Biochemist: A phenylalanine sits amid the strands of the site on our target, a DUF4183 domain-containing protein. Its partner is a 75-residue minibinder.

The target: MIHIRKRKRLEPTVRKPKKTKERVCTSKYGAKTYFYYAISDGDKRCYTEEDRTKGYGAQSIPDPKTVTYSQVFVNGVLQPSTLYQIDKGKITLISKDVPEKGVPIIVQSIRIFKRRLGRG

The starting binder: GKYGIIKIVDENGNEFEVAFPVDENPLESFIELQKKSAEVLEKYGVDPKKVLASEEQSKEILKSYKPDYKFFILQ

In silico complex, binder last:
Amino acid sequence: MIHIRKRKRLEPTVRKPKKTKERVCTSKYGAKTYFYYAISDGDKRCYTEEDRTKGYGAQSIPDPKTVTYSQVFVNGVLQPSTLYQIDKGKITLISKDVPEKGVPIIVQSIRIFKRRLGRG
Amino acid sequence: GKYGIIKIVDENGNEFEVAFPVDENPLESFIELQKKSAEVLEKYGVDPKKVLASEEQSKEILKSYKPDYKFFILQ
């Protein structure tokens, strides 16, 4: 029987232990990730949310004051923050060079926040 | 190692440790950063699956990655 291993090797309480505090998350922190990516045209320095590559649902560049940190990757390589400026809805490359045409640019922003009691 | 751990401070004075990659391999570095960041963030009680890109998402995000382009850091 295909399910034999699942029936009896588990403790009798595996499916029952959830009857205590199962609906309320007591974690003090939550987090949200925002992704934005665009493809370099070999010339452009200023990228707005209108420039985003489609296909990943909601993409945004949040106000940097509302996130815990952001990281910018050009062709997958993390860039020092001295080479760009992030503003709400926009990233501007202030480096001397620009990425070659076709190179992906990713802005990943992470907001870590304290949860309120009783929310999950 | 391939990673540094840096401390950041938010606008409310809360301190967090985050992973910082030093690897020159762009795709591998991005994937490993996501995994290390998930490990670091777990100490704050967050579900890493909900905050960081998975390997599948990383490959999709970087599908335009140019493996022949030796791009280290913008100047």

How are changes to the binder judged?

Structural biologist: Both the structures and the shifts in binding come from computation, with nothing measured at the bench. Each round is compared with the reference, the best design so far, and only improvements carry forward.

Biochemist: Are I to L at position 8 and F to I at position 71 together expected to enhance or reduce affinity?

Structural biologist: They are expected to reduce it. In the reference, binder I8, on the first strand, rests against target T68 and Y69, while binder F71, in a loop, meets target V74 and P99. Both replacements remain hydrophobic, so shape may matter, but the variant cannot be placed reliably and neither change can be singled out.

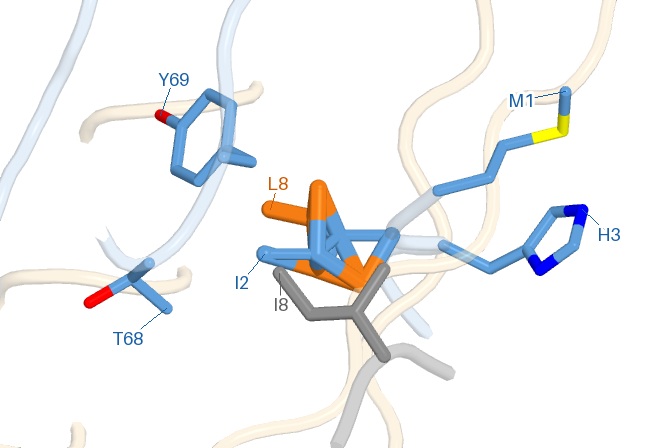
I to L at position 8, old side chain gray and new orange, with target residues including T68 and Y69 in blue. Each close-up shows one of several predicted models, with close polar atoms joined by dashes; the discussion ignores those that don't recur across predictions.

Biochemist: Briefly, what is the expected effect of K to L at position 66?

Structural biologist: Greatly diminished predicted binding. This binder loop lysine forms a salt bridge with target E100, hydrogen-bonds to the target's K101 backbone and touches its V103. The variant's placement is uncertain, but leucine's side chain can supply neither polar interaction, which plausibly explains the loss.

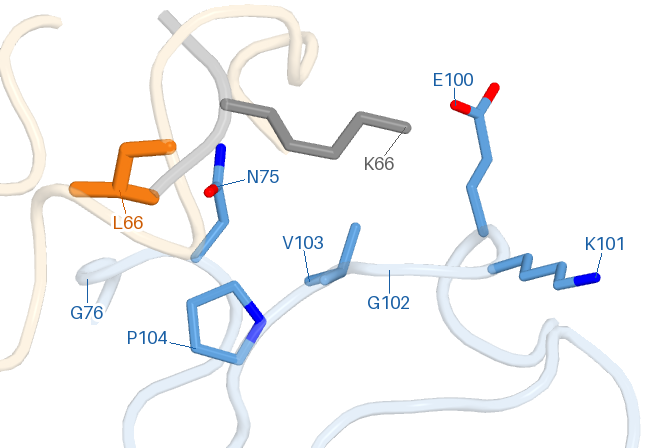
K to L at position 66, overlaid on the reference pose, near target N75, E100, K101 and V103.

Biochemist: Should I prioritize F to L at position 30 with Y to Q at position 65?

Structural biologist: No, predicted binding falls sharply. Binder F30, on the first helix, lies against target F73, that central phenylalanine, and I106. The binder's loop residue Y65 leans on target N75. Losing aromatic surface may be costly, though no dependable pose shows which ring matters.

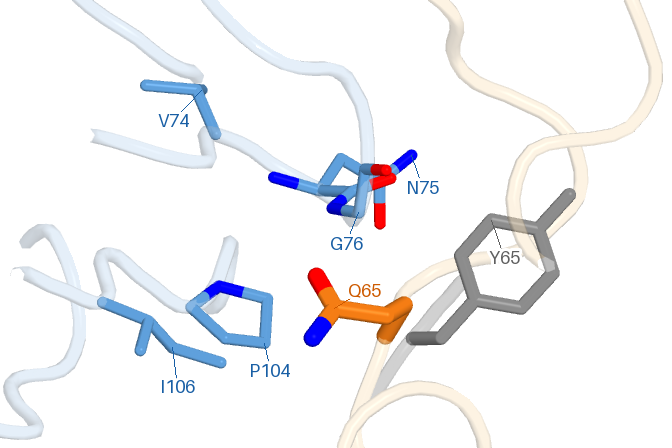
Y to Q at position 65, with target N75 and P104.

Biochemist: Would you expect Y to T at position 69 with L to H at position 74 to loosen the hold?

Structural biologist: Yes, the modelled hold loosens. In the binder's tail, Y69 covers target N75, E100 and V103, while L74 touches target P99 and bonds through its backbone to target Q79. Smaller or more polar replacements might fit less well, but their contacts are unresolved.

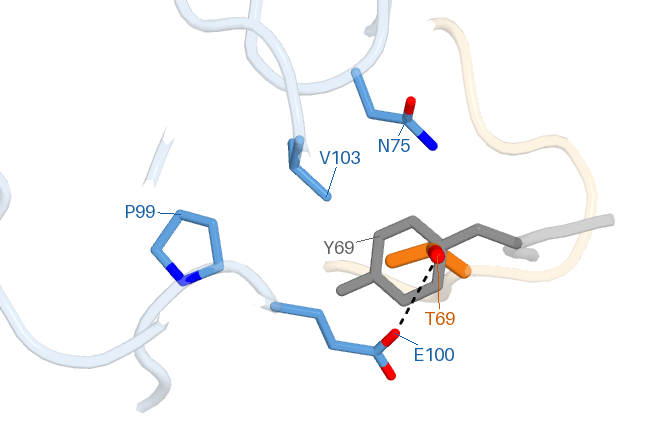
Y to T at position 69, with target N75, E100 and V103.

Biochemist: Is K to Y at position 63 an improvement or a regression?

Structural biologist: A predicted regression, so the start remains the reference. This binder loop lysine has no consistent target contact and the variant has no trustworthy pose, so contacts do not explain it.

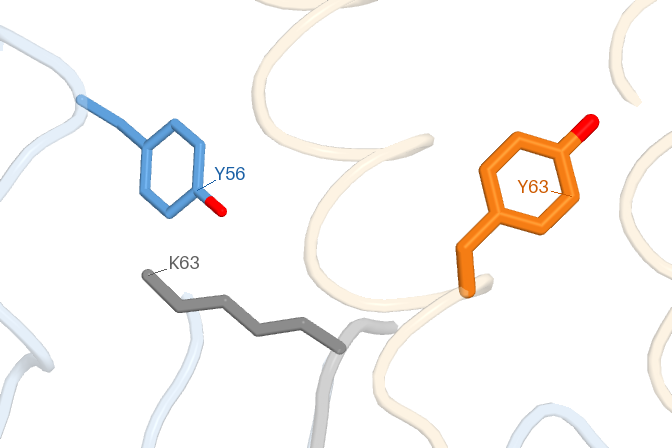
K to Y at position 63, overlaid on the reference pose, with target Y56.

Biochemist: Would L to T at position 33 with A to P at position 53 enhance or reduce affinity?

Structural biologist: The prediction is a large enhancement, and this becomes the reference. Binder position 33, on the first helix, still touches target F73, and loop position 53 still touches target F35. Elsewhere, binder I6 gains target Q71, binder E11 reaches target F113 and the K114 backbone, and binder F16 leaves target Y29, T68 and I112. Proline may stiffen the loop, or the smaller threonine may let the binder settle differently, but the credit belongs to the pair.

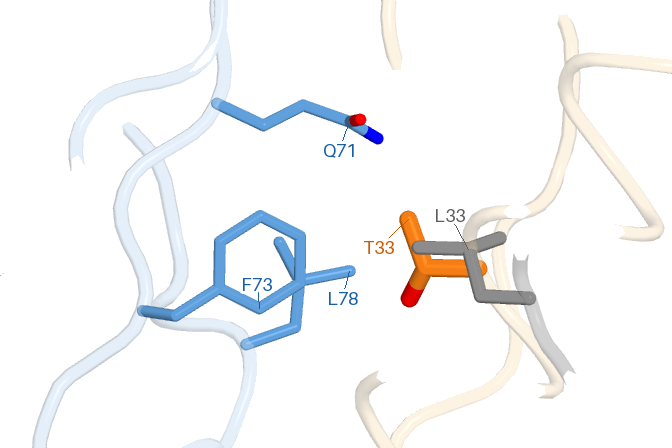
L to T at position 33, with target Q71, F73 and L78.

Biochemist: In short, what should V to A at position 40 do?

Structural biologist: It is expected to diminish binding. Binder V40, on the first helix, grazes target Y69 and I112, whereas alanine keeps no regular contact. Binder F30 gains target G76, but binder E11 loses target F113 and K114, and binder F20 loses target Q71. The valine's bulk may help seat its neighbours.

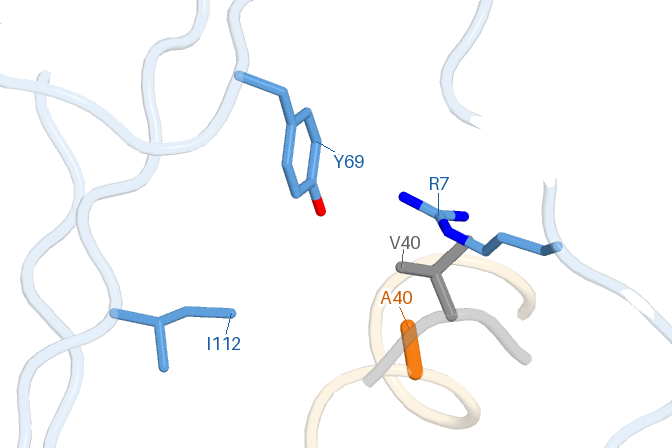
V to A at position 40, with target Y69 and I112.

Biochemist: Does V to K at position 9 deserve priority?

Structural biologist: Not particularly; predicted binding is about the same. Either residue on this binder strand only brushes target T68, which suggests the side chain has little to do there. Valine stays.

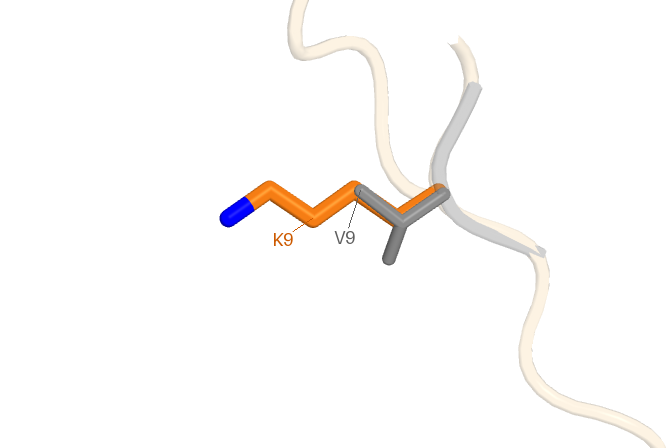
V to K at position 9, with no target residue near enough to draw.

Biochemist: Would N to D at position 12 loosen the hold?

Structural biologist: No, it is predicted to tighten it, and it joins the reference. This binder loop residue keeps its hydrogen bond to target Y29 and adds a salt bridge with target K114. Aspartate offers a negative charge in nearly the same shape, the likely source of the gain.

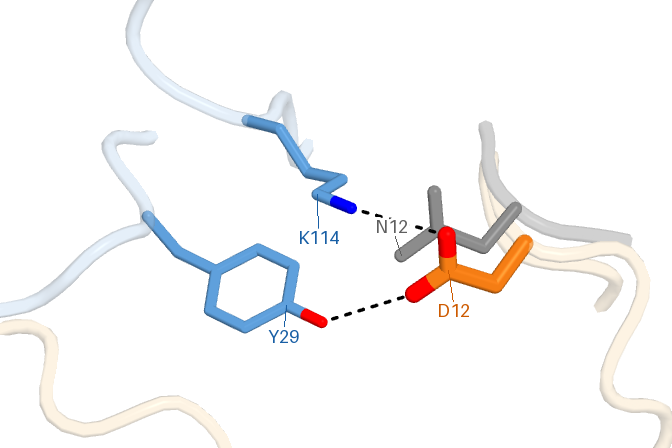
N to D at position 12, with target Y29 and K114.

Biochemist: Is P to L at position 26 with F to I at position 72 an improvement or a regression?

Structural biologist: A regression in computed binding. Binder P26, in the first helix, sits against target N75, which leucine only skims. Binder position 72, in the tail, keeps its backbone bond to target Q79 but loses the ring's packing against target V77. Either loss could be responsible.

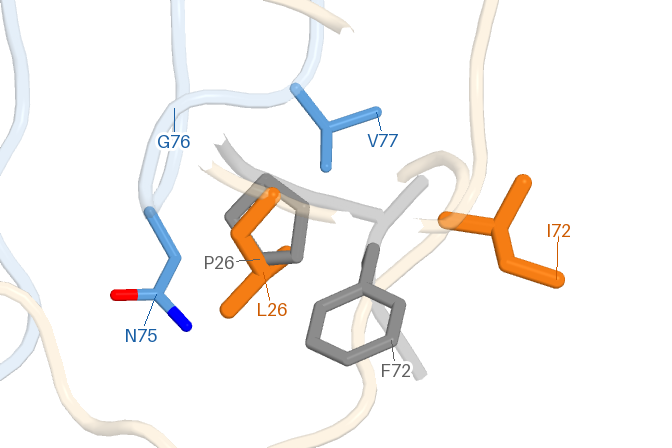
P to L at position 26 and F to I at position 72, with target N75, G76 and V77.

Biochemist: Is G to V at position 4 expected to enhance or reduce affinity?

Structural biologist: Expected to enhance it, giving a new reference. Glycine on the binder's first strand makes no lasting contact, while valine reaches target L78, Q79 and P80. Binder V9 also gains a backbone-to-backbone hydrogen bond with target T68. Valine suits strands, so it may steady this one while covering a largely nonpolar patch.

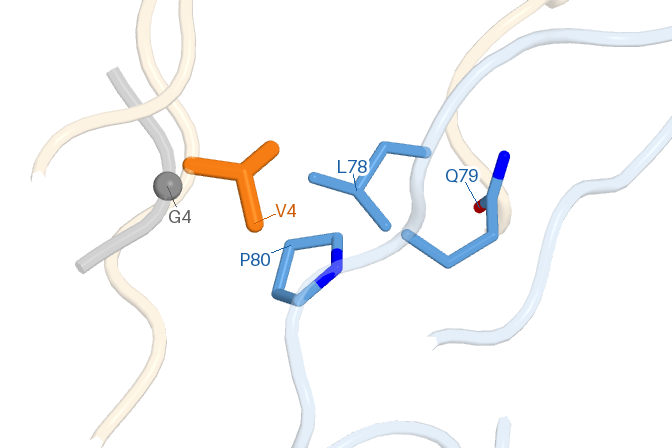
G to V at position 4, with target L78, Q79 and P80.

Biochemist: What is the short answer on K to S at position 50 with Y to R at position 65?

Structural biologist: Essentially no effect is expected, so neither is kept. In the binder's loops, position 50 has no settled target contact either way, and position 65 just grazes target N75 and P104 with either side chain.

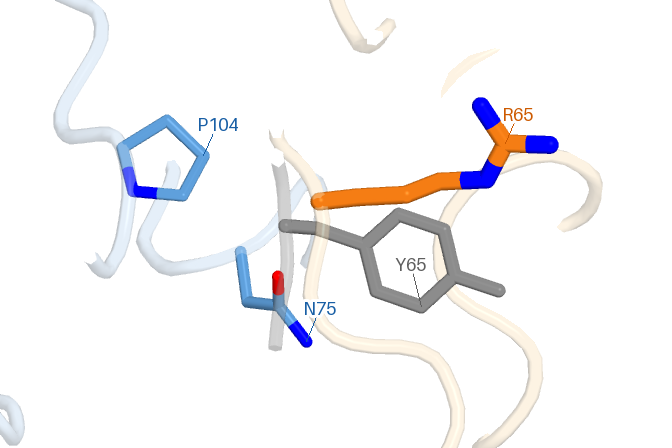
Y to R at position 65, with target N75 and P104.

Biochemist: Should I prioritize F to H at position 20 with I to V at position 61?

Structural biologist: No, modelled binding falls. Binder F20, on the second strand, presses against target Y69, Q71 and L78; histidine keeps L78 and hydrogen-bonds to Q71 but loses Y69. Binder I61, on the second helix, spans target F35, Y37 and Y56, while valine retains only Y37. Reduced packing against the target's aromatic rings is a plausible cause at either place.

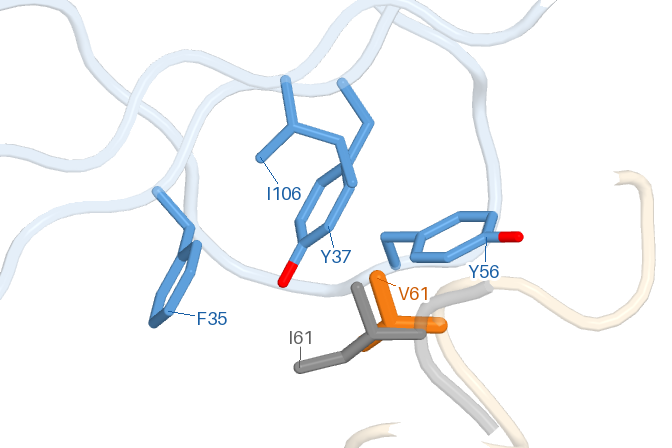
I to V at position 61, with target F35, Y37 and Y56.

Biochemist: Would V to H at position 9 loosen the hold?

Structural biologist: No, the predicted hold is about unchanged, and valine stays. The bond to target T68 runs between backbones and survives, consistent with the earlier tolerance of lysine.

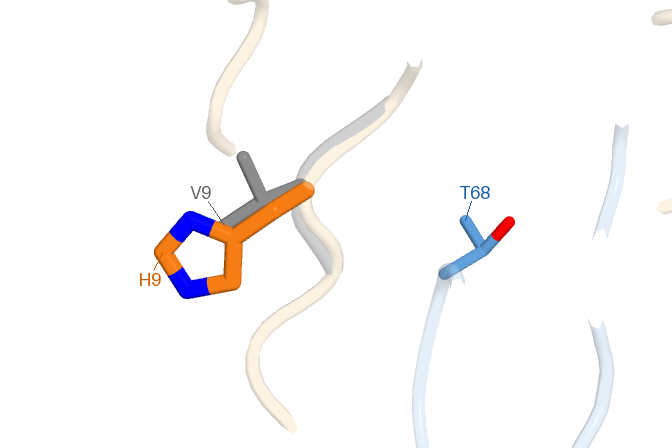
V to H at position 9, with target T68.

Biochemist: Is I to V at position 6 with V to K at position 9 an improvement or a regression?

Structural biologist: Neither; it is predicted to be on par. Shortening binder I6, on the first strand, gives up target Q71 and L78 but keeps target Y69, and binder K9 preserves the backbone bond to target T68. The lost packing appears dispensable here.

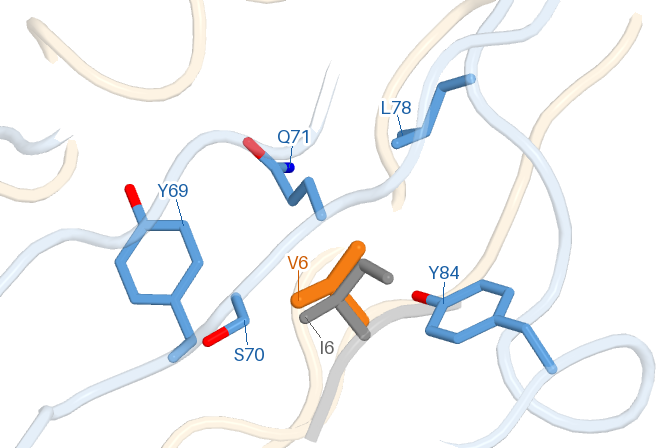
I to V at position 6, with target Y69, Q71 and L78.

Biochemist: Should I expect I to S at position 73 to enhance or reduce affinity?

Structural biologist: Expect neither. Binder I73 touches target P80, and serine lets go. The tail also loses backbone bonds to target Q79, but binder F71 picks up target V74 and Q79, perhaps compensating.

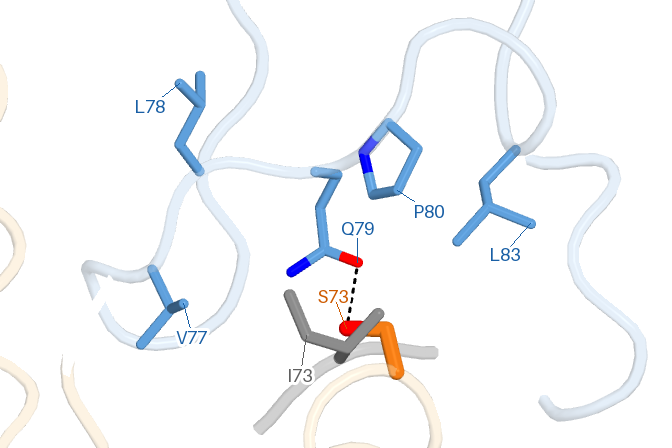
I to S at position 73, with target Q79, P80 and L83.

Biochemist: Briefly, what effect should Q to H at position 34 have?

Structural biologist: Practically none is predicted. Both residues hydrogen-bond from the binder's first helix to target Q108. Histidine adds packing against target F73 and Q108, possibly offset by contacts that binder I6 and F20 lose.

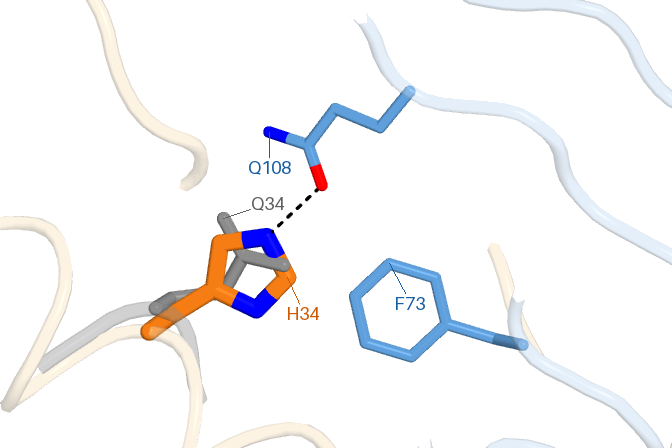
Q to H at position 34, with target F73 and Q108.

Biochemist: Which design ranks best overall?

Structural biologist: The one carrying G to V at position 4, N to D at position 12, L to T at position 33 and A to P at position 53. It is predicted to bind far better than the start.

Its sequence: GKYVIIKIVDEDGNEFEVAFPVDENPLESFIETQKKSAEVLEKYGVDPKKVLPSEEQSKEILKSYKPDYKFFILQ

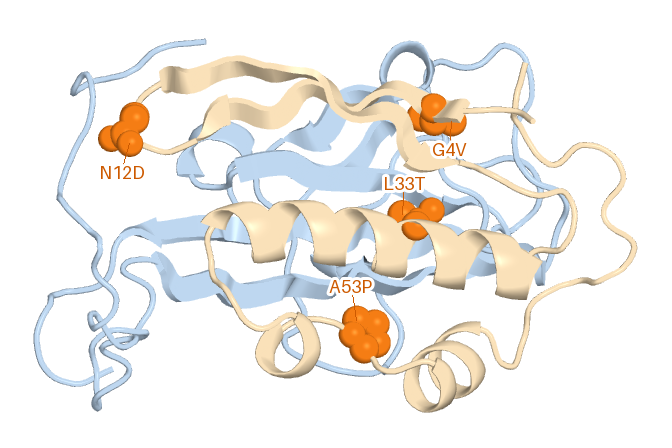
The final complex, target pale blue and binder pale orange, with side chains that differ from the start as orange spheres.

Biochemist: So what does this target want from a binder?

Structural biologist: The predictions favor broad nonpolar packing supported by well-placed charges. On the binder, that means valine at 4 against target L78 to P80, aspartate at 12 facing target K114, lysine at 66 by the target's K101 backbone, and threonine at 33 paired with proline at 53, over target F73 and F35.

They disfavor alanine at binder position 40, tyrosine at 63 and especially leucine at 66. Paired changes argue, less specifically, for keeping the binder's aromatic F20, F30, Y69, F71 and F72 and its nonpolar I8, P26, I61 and L74. Binder positions 6, 9, 34, 50, 65 and 73 each accept at least one substitution with little predicted effect, so a contact gained or lost is not enough to judge a change.